Engineer: Which surface of the target does this binder cover?

Analyst: A helical face of a plasmid mobilization protein from Deefgea, where greasy side chains lie on either side of a polar, partly acidic patch. The binder, a 94-residue minibinder, lays its second and third helices along it. The structures and the binding outcomes all come from computation, and none has been measured.

Engineer: The target sequence is MAKSITFRVTDTEHEEIFEDAAACGKTATDLIKLSYFNIREYILHLENRNSAVENELRRFKENYLQTNG

The starting design, our baseline, is SFEAERRDLLRRVRAVTRLAIRLLRRISRGQAPLRELVRHARKIIRVARQTLQQARQARSNNVIAFIRDSLLRMLRMIREVDELDQLHQRAAAQ

Structure prediction before any mutation:
Amino acid sequence: MAKSITFRVTDTEHEEIFEDAAACGKTATDLIKLSYFNIREYILHLENRNSAVENELRRFKENYLQTNG
Amino acid sequence: SFEAERRDLLRRVRAVTRLAIRLLRRISRGQAPLRELVRHARKIIRVARQTLQQARQARSNNVIAFIRDSLLRMLRMIREVDELDQLHQRAAAQ
Repeated sequence: MAKSITFRVTDTEHEEIFEDAAACGKTATDLIKLSYFNIREYILHLENRNSAVENELRRFKENYLQTNG
Repeated sequence: SFEAERRDLLRRVRAVTRLAIRLLRRISRGQAPLRELVRHARKIIRVARQTLQQARQARSNNVIAFIRDSLLRMLRMIREVDELDQLHQRAAAQ
């Protein structure tokens, strides 16, 4: 079952959201959802990059200490 | 304010970037530098520069908070690389 989320916007926000949605051929709801989920994917990408660098250093440190400690 | 938080974040990212560059230079000029540590320092610098671009483009407090956490993680990695280099230098001096 679909759920709803309700929030208030200013008159200016309302005008901008609906104008942008119309320009993209989308409903305001679709535009808002797309914008939110795109931000989530961006943050996940950045987290994966950070974790990869950390993991490489961790593996090197563990190997170095085992071999030379 | 959001803009004040973003300006503070930019200063911090620049400072972390400078620390990573100084670390790379010190390791590279040291006696018998470990190539793996030089490579890790370069990777930290690359991530720091990318993080600076992301801080400049940040438009939400959620992105700012994520970048602040990223900075703490980069500082820890800088410390770890520095500690491993010091351990290696002591072993090489024997």

How does the baseline fare with L37->V/Q50->W/S70->G/R73->H?

Analyst: It is strongly disfavored by the calculation. In the baseline's helix 3, R73 forms salt bridges with target E47 and E54 and hydrogen-bonds to S51, while S70 bonds to target N50. In helix 2, L37 rests on target F60 and Q50 bonds to target R49. The mutant has no reliable placement, so any explanation is inference, but histidine is short and mostly uncharged, and glycine has no hydroxyl to offer.

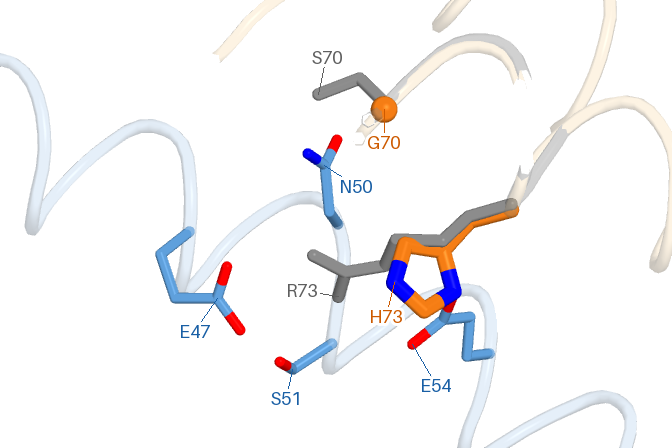
R73->H and S70->G are overlaid on the baseline pose, with old side chains gray, new ones orange, and target E47, N50, S51 and E54 blue. In every panel, a dashed line is a polar contact in that particular model; a bond that most other predictions lack is treated as absent in the text.

Engineer: What about Q54->L/Q57->R, both in helix 2?

Analyst: That ranks far lower. Binder Q54 touches target L46 and hydrogen-bonds to R49, whereas Q57 has no consistent partner. Leucine cannot make that bond, and arginine adds positive charge, but without a dependable model of the complex neither can be singled out.

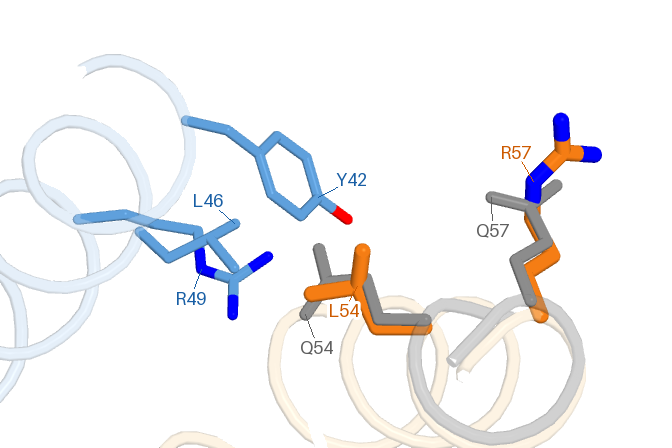
Q54->L and Q57->R are overlaid on the baseline pose near target Y42, L46 and R49.

Engineer: And L34->I/V47->E/Q54->L/R73->E?

Analyst: The mutant is predicted to be highly deleterious, and its position is unresolved. Binder L34, in a loop, originally meets target Y64, and V47 only grazes R49, N50 and V53. The clearest suspect is the charge reversal at binder 73, which would face target E47 and E54 with another acid.

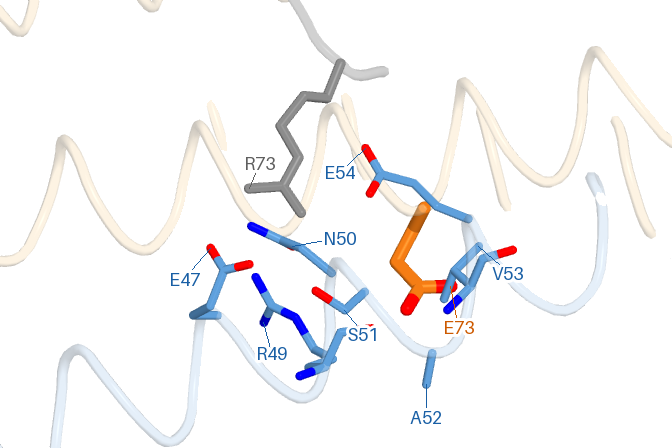
R73->E is overlaid on the baseline pose among target E47, N50, S51 and E54.

Engineer: What happens with L34->I/L37->W/R73->K/L84->E?

Analyst: It scores far below the baseline, with no trustworthy pose. Lysine keeps the charge at binder 73 but lacks arginine's broad hydrogen-bonding head. Meanwhile L84, which lies against target F60 and K61 from helix 3, becomes charged, and position 37 grows much bulkier beside F60. Any of these could contribute.

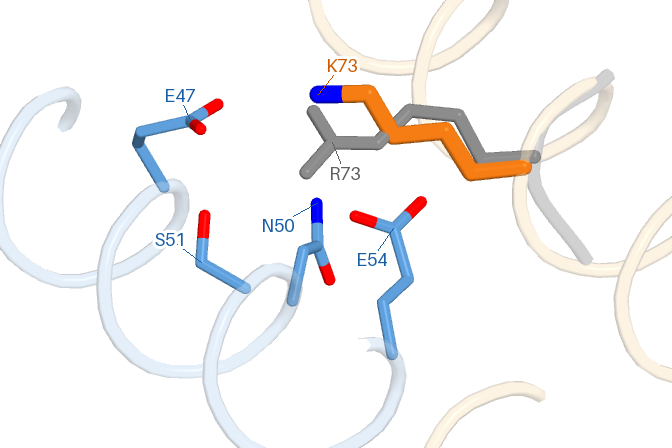
R73->K is overlaid on the baseline pose beside target E47, N50, S51 and E54.

Engineer: How does K43->R/T51->I/D69->L/M77->A do?

Analyst: It ranks lower. Binder K43 lies along target V53 and pairs with E56, and M77 covers target V53, E54 and L57. T51 hardly reaches the target, and D69 has no regular contact. The new arrangement is uncertain, though alanine would plausibly leave a gap where methionine sits.

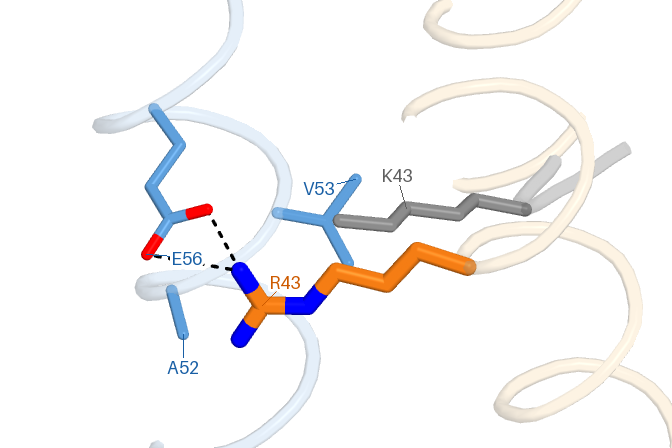
K43->R is shown with target A52, V53 and E56.

Engineer: Take V47->Q/L84->Q.

Analyst: The calculation strongly disfavors it and settles on no clear complex. Both replacements turn a greasy side chain polar. Since binder V47 is only lightly engaged, I suspect the loss of L84 against target F60 and the stalk of K61, but the pair cannot separate them.

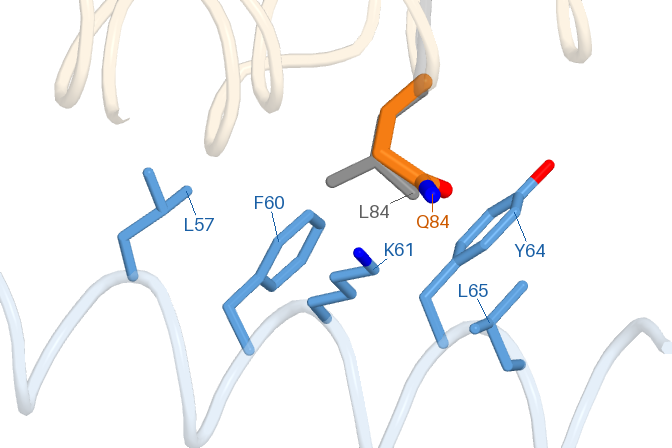
L84->Q is overlaid on the baseline pose near target L57, F60, K61 and Y64.

Engineer: What does E36->Q/F66->Y/L84->Q/L87->F give?

Analyst: A mutant predicted to be very harmful. In the baseline, binder F66 sits against target I43, L46 and E47, E36 touches F60, and L87 touches Y64. Tyrosine's hydroxyl may be awkward in that largely greasy spot, and position 84 is polar again. No credible pose emerges to confirm either idea.

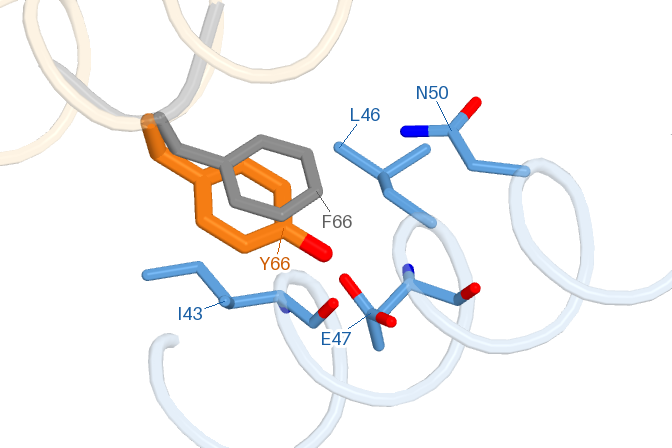
F66->Y is overlaid on the baseline pose with target I43, L46, E47 and N50.

Engineer: And K43->V/M77->V?

Analyst: This scores below the baseline, and its docking is uncertain. Valine at binder 43 cannot form the salt bridge to target E56, and at 77 it probably cannot span V53 to L57 as methionine does. Its branched shape also suits helices less well.

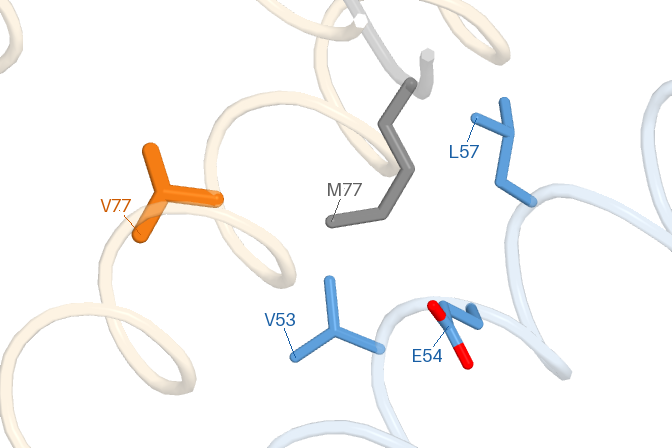
M77->V is overlaid on the baseline pose facing target V53, E54 and L57.

Engineer: What of L37->F/Q54->R/R73->F/E80->I?

Analyst: It ranks much lower, without a convincing placement. Phenylalanine at binder 73 would leave target E47 and E54 without their positive partner, and arginine at binder 54 could repel target R49. Binder E80 only brushes L57 and K61, so its old contacts say little.

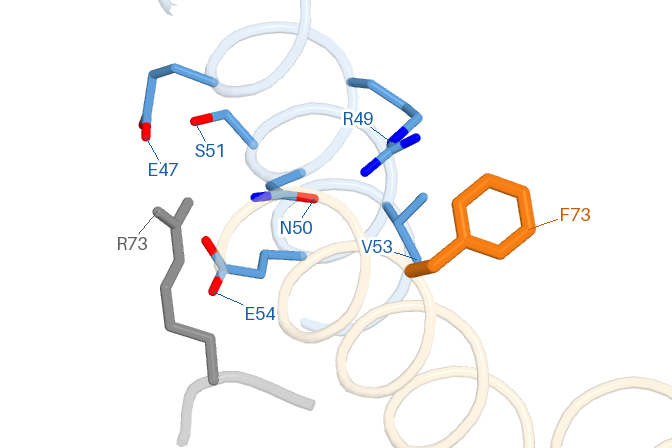
R73->F is overlaid on the baseline pose among target E47, N50, S51 and E54.

Engineer: How about R73->H/E80->P, both in helix 3?

Analyst: The pair is predicted to be severely deleterious. The complex is unresolved, but there are two plausible causes: histidine probably cannot reproduce arginine's salt bridges, and proline tends to break a helix, here the one carrying binder M77, V81 and L84.

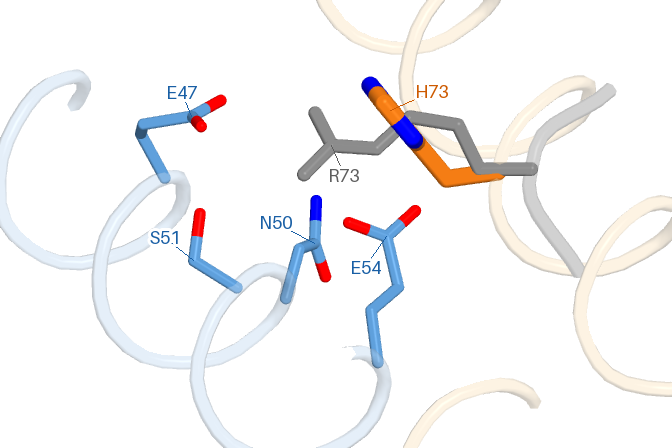
R73->H is overlaid on the baseline pose next to target E47, N50, S51 and E54.

Engineer: Where does Q54->M/L84->Y land?

Analyst: It scores below the baseline. Methionine gives up binder Q54's hydrogen bond to target R49, and tyrosine brings a wide ring to leucine's place beside target F60 and K61. The model is too uncertain to show whether either fits.

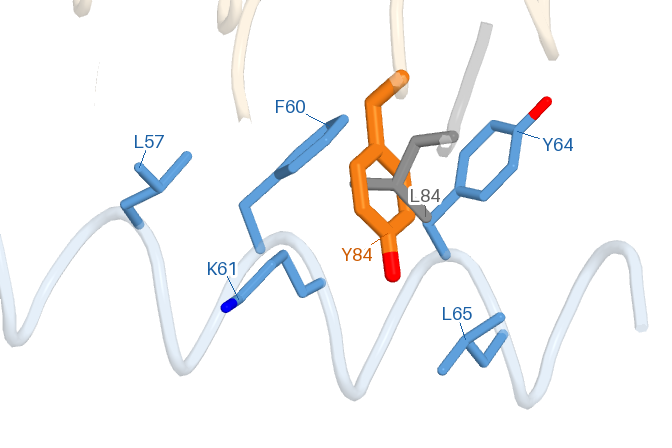
L84->Y is shown with target L57, F60, K61 and Y64.

Engineer: What comes of H40->M/Q50->R/R73->Y/L87->W?

Analyst: It is heavily disfavored by the calculation, with no reliable geometry. Binder H40, in helix 2, originally touches target E56 and L57. The likelier trouble is electrostatic, since position 73 loses its charge opposite the target's glutamates while binder 50 becomes positive beside target R49.

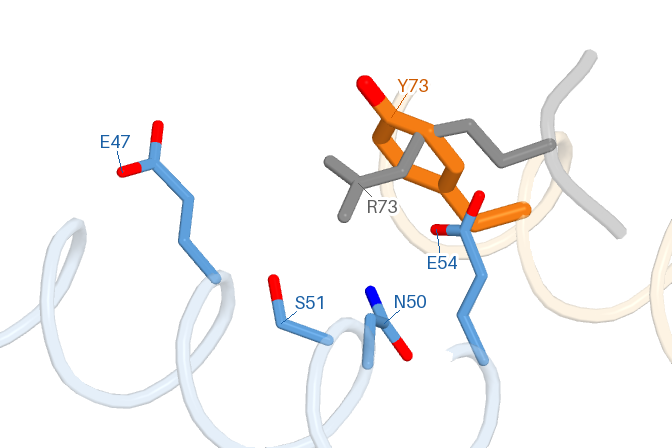
R73->Y is shown with target E47, N50, S51 and E54.

Engineer: And H40->F/V47->N/Q50->L/M74->I?

Analyst: That scores far above the baseline and takes its place. Binder F40 keeps histidine's contacts with target E56 and L57 and also reaches F60. Where valine only grazed the surface, N47 hydrogen-bonds to target R49, including its backbone, and to N50. L50 trades a bond to R49 for greasy contact with target L46, while I74 just skims N50.

Elsewhere, binder M77 gains contact with target N50, though binder R46 comes near the like-charged R49. The gain plausibly comes from matching an amide to the polar middle and hydrophobic groups to its flanks, but no replacement can be credited alone.

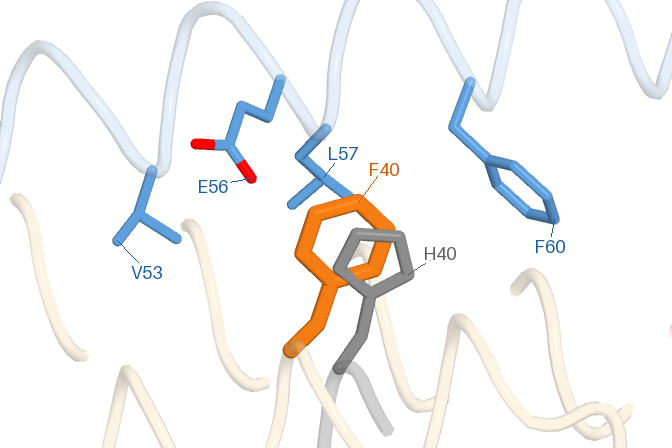
H40->F is shown with target V53, E56, L57 and F60.

Engineer: From that baseline, what does L84->F/A91->S do?

Analyst: It ranks lower. Binder F84 retains target F60 and K61 and adds Y64, while position 91 stays off the interface either way. The contacts do not explain the drop, and an added contact evidently need not improve a prediction.

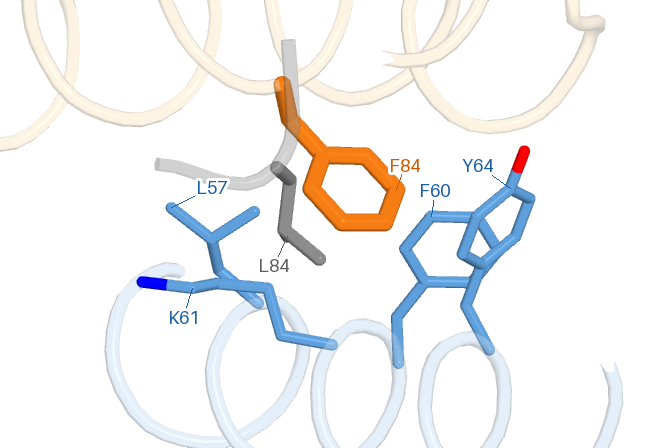
L84->F is shown with target L57, F60, K61 and Y64.

Engineer: How does L37->N/R46->N/Q54->L/S70->T compare?

Analyst: It is predicted to be very harmful, and the pose is no longer dependable. In this baseline, binder Q54 bonds to the backbone of target Y42 and touches Y42 and L46, and S70 also touches L46. Removing binder R46 should ease repulsion from target R49, but that may be outweighed by placing polar asparagine against target F60 or a branched threonine at 70.

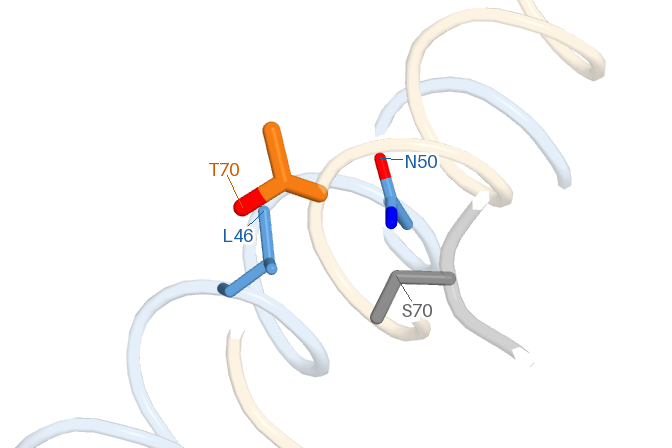
S70->T is overlaid on the baseline pose beside target L46 and N50.

Engineer: What about E36->H/Q53->V/Q57->M/H88->I?

Analyst: The mutant scores far below the baseline and cannot be placed with confidence. Binder Q57 hydrogen-bonds to target Y42 in this baseline, which methionine is poorly suited to do. E36 touches target F60, H88 only grazes Y64, and Q53 has no steady partner. The lost bond is one candidate, though it may not account for so large a fall.

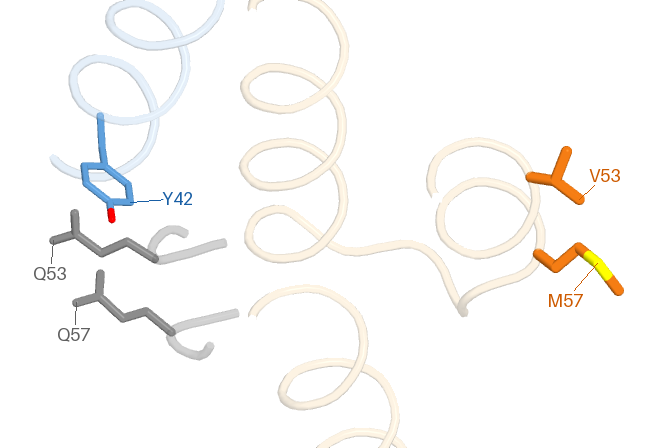
Q57->M and Q53->V are overlaid on the baseline pose near target Y42.

Engineer: And N47->Q/Q57->L?

Analyst: This is disfavored by the calculation. The longer Q47 still bonds to target R49 and N50 but misses the backbone of R49, and L57 loses the bond to target Y42. Binder S70 also slips off target L46, and M77 off N50. Asparagine's length may suit this spot better, although the change at 57 confounds that reading.

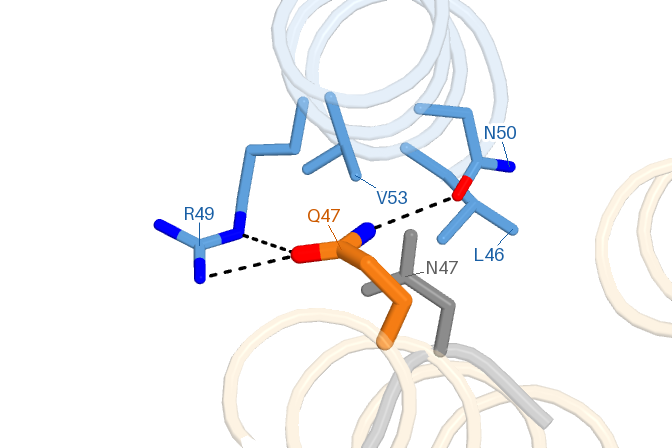
N47->Q is shown with target L46, R49, N50 and V53.

Engineer: What is the outcome for G30->S/Q54->L?

Analyst: It is predicted to be beneficial and becomes the baseline. Binder L54 gives up the bond to target Y42's backbone and the contact with L46, and nestles against I39, Y42 and I43. Binder L50 gains a backbone hydrogen bond with Y42, and Q53 now touches that tyrosine, while S70 leaves target L46 and M77 leaves L57.

Loop position 30 contacts nothing consistently before or after, so the leucine's hydrophobic fit is the likelier cause, though it is not isolated. The earlier mutants containing Q54->L ranked far lower, which suggests its value depends on what accompanies it.

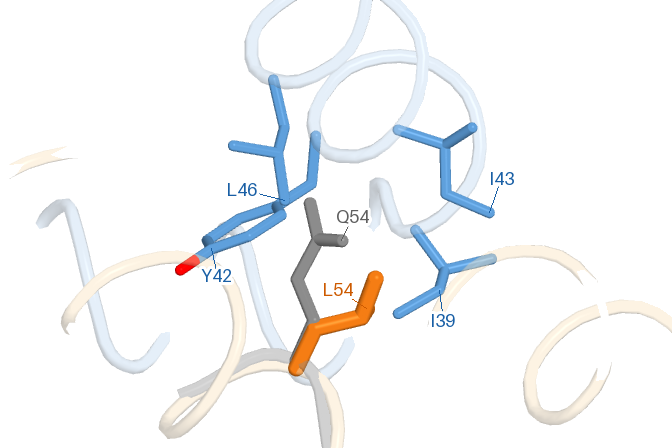
Q54->L is shown with target I39, Y42, I43 and L46, with the old binder overlaid on the new pose.

Engineer: How does E36->K/I44->F fare?

Analyst: It ranks lower, and the binder sits differently. Binder E36 touched target F60, but K36 forms a salt bridge with E47, well along the helix. F44 meets target N50, whereas isoleucine only brushed V53. These contacts seem to reflect a shifted, less favorable arrangement, and the baseline stands.

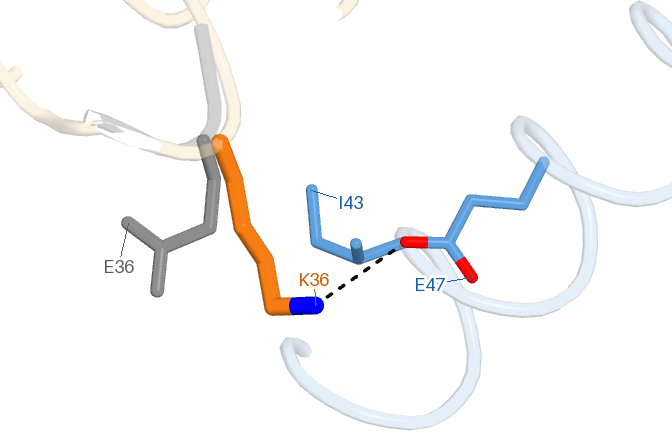
E36->K is shown with target I43 and E47, with the old binder overlaid on the new pose.

Engineer: Which design comes out best overall?

Analyst: The one carrying G30->S/H40->F/V47->N/Q50->L/Q54->L/M74->I. It ranks far higher than the start, and its predicted interface is confident.

Its sequence is SFEAERRDLLRRVRAVTRLAIRLLRRISRSQAPLRELVRFARKIIRNARLTLQLARQARSNNVIAFIRDSLLRILRMIREVDELDQLHQRAAAQ

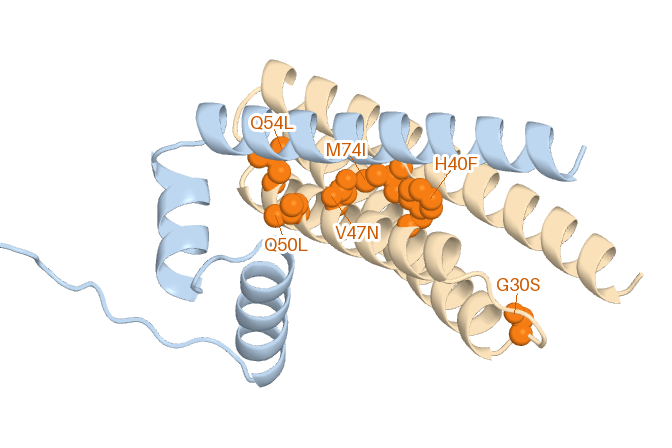
The whole final complex shows the target in pale blue, the binder in pale orange, and side chains that differ from the start as orange spheres.

Engineer: What does this target want from a binder?

Analyst: The predictions favor hydrophobic cover on both sides of a polar center. At one end, binder L50, L54 and F66 share the target's I39, Y42, I43 and L46. At the other, binder L34, L37, F40, V81 and L84 cover target L57, F60 and Y64. In between, they favor a short amide at binder 47 for target R49 and N50, serine at 70 for N50, and a long methionine at 77 over V53 and E54. Positive side chains meet the target's acids, with binder R73 bridging E47 and E54, and K43 pairing with E56.

They argue against replacing R73, even with lysine, shortening M77, exchanging the leucines at 37 and 84 for polar or aromatic residues, and putting proline in helix 3. Every mutant had several replacements, so these are patterns across combinations, and no single substitution is established by itself.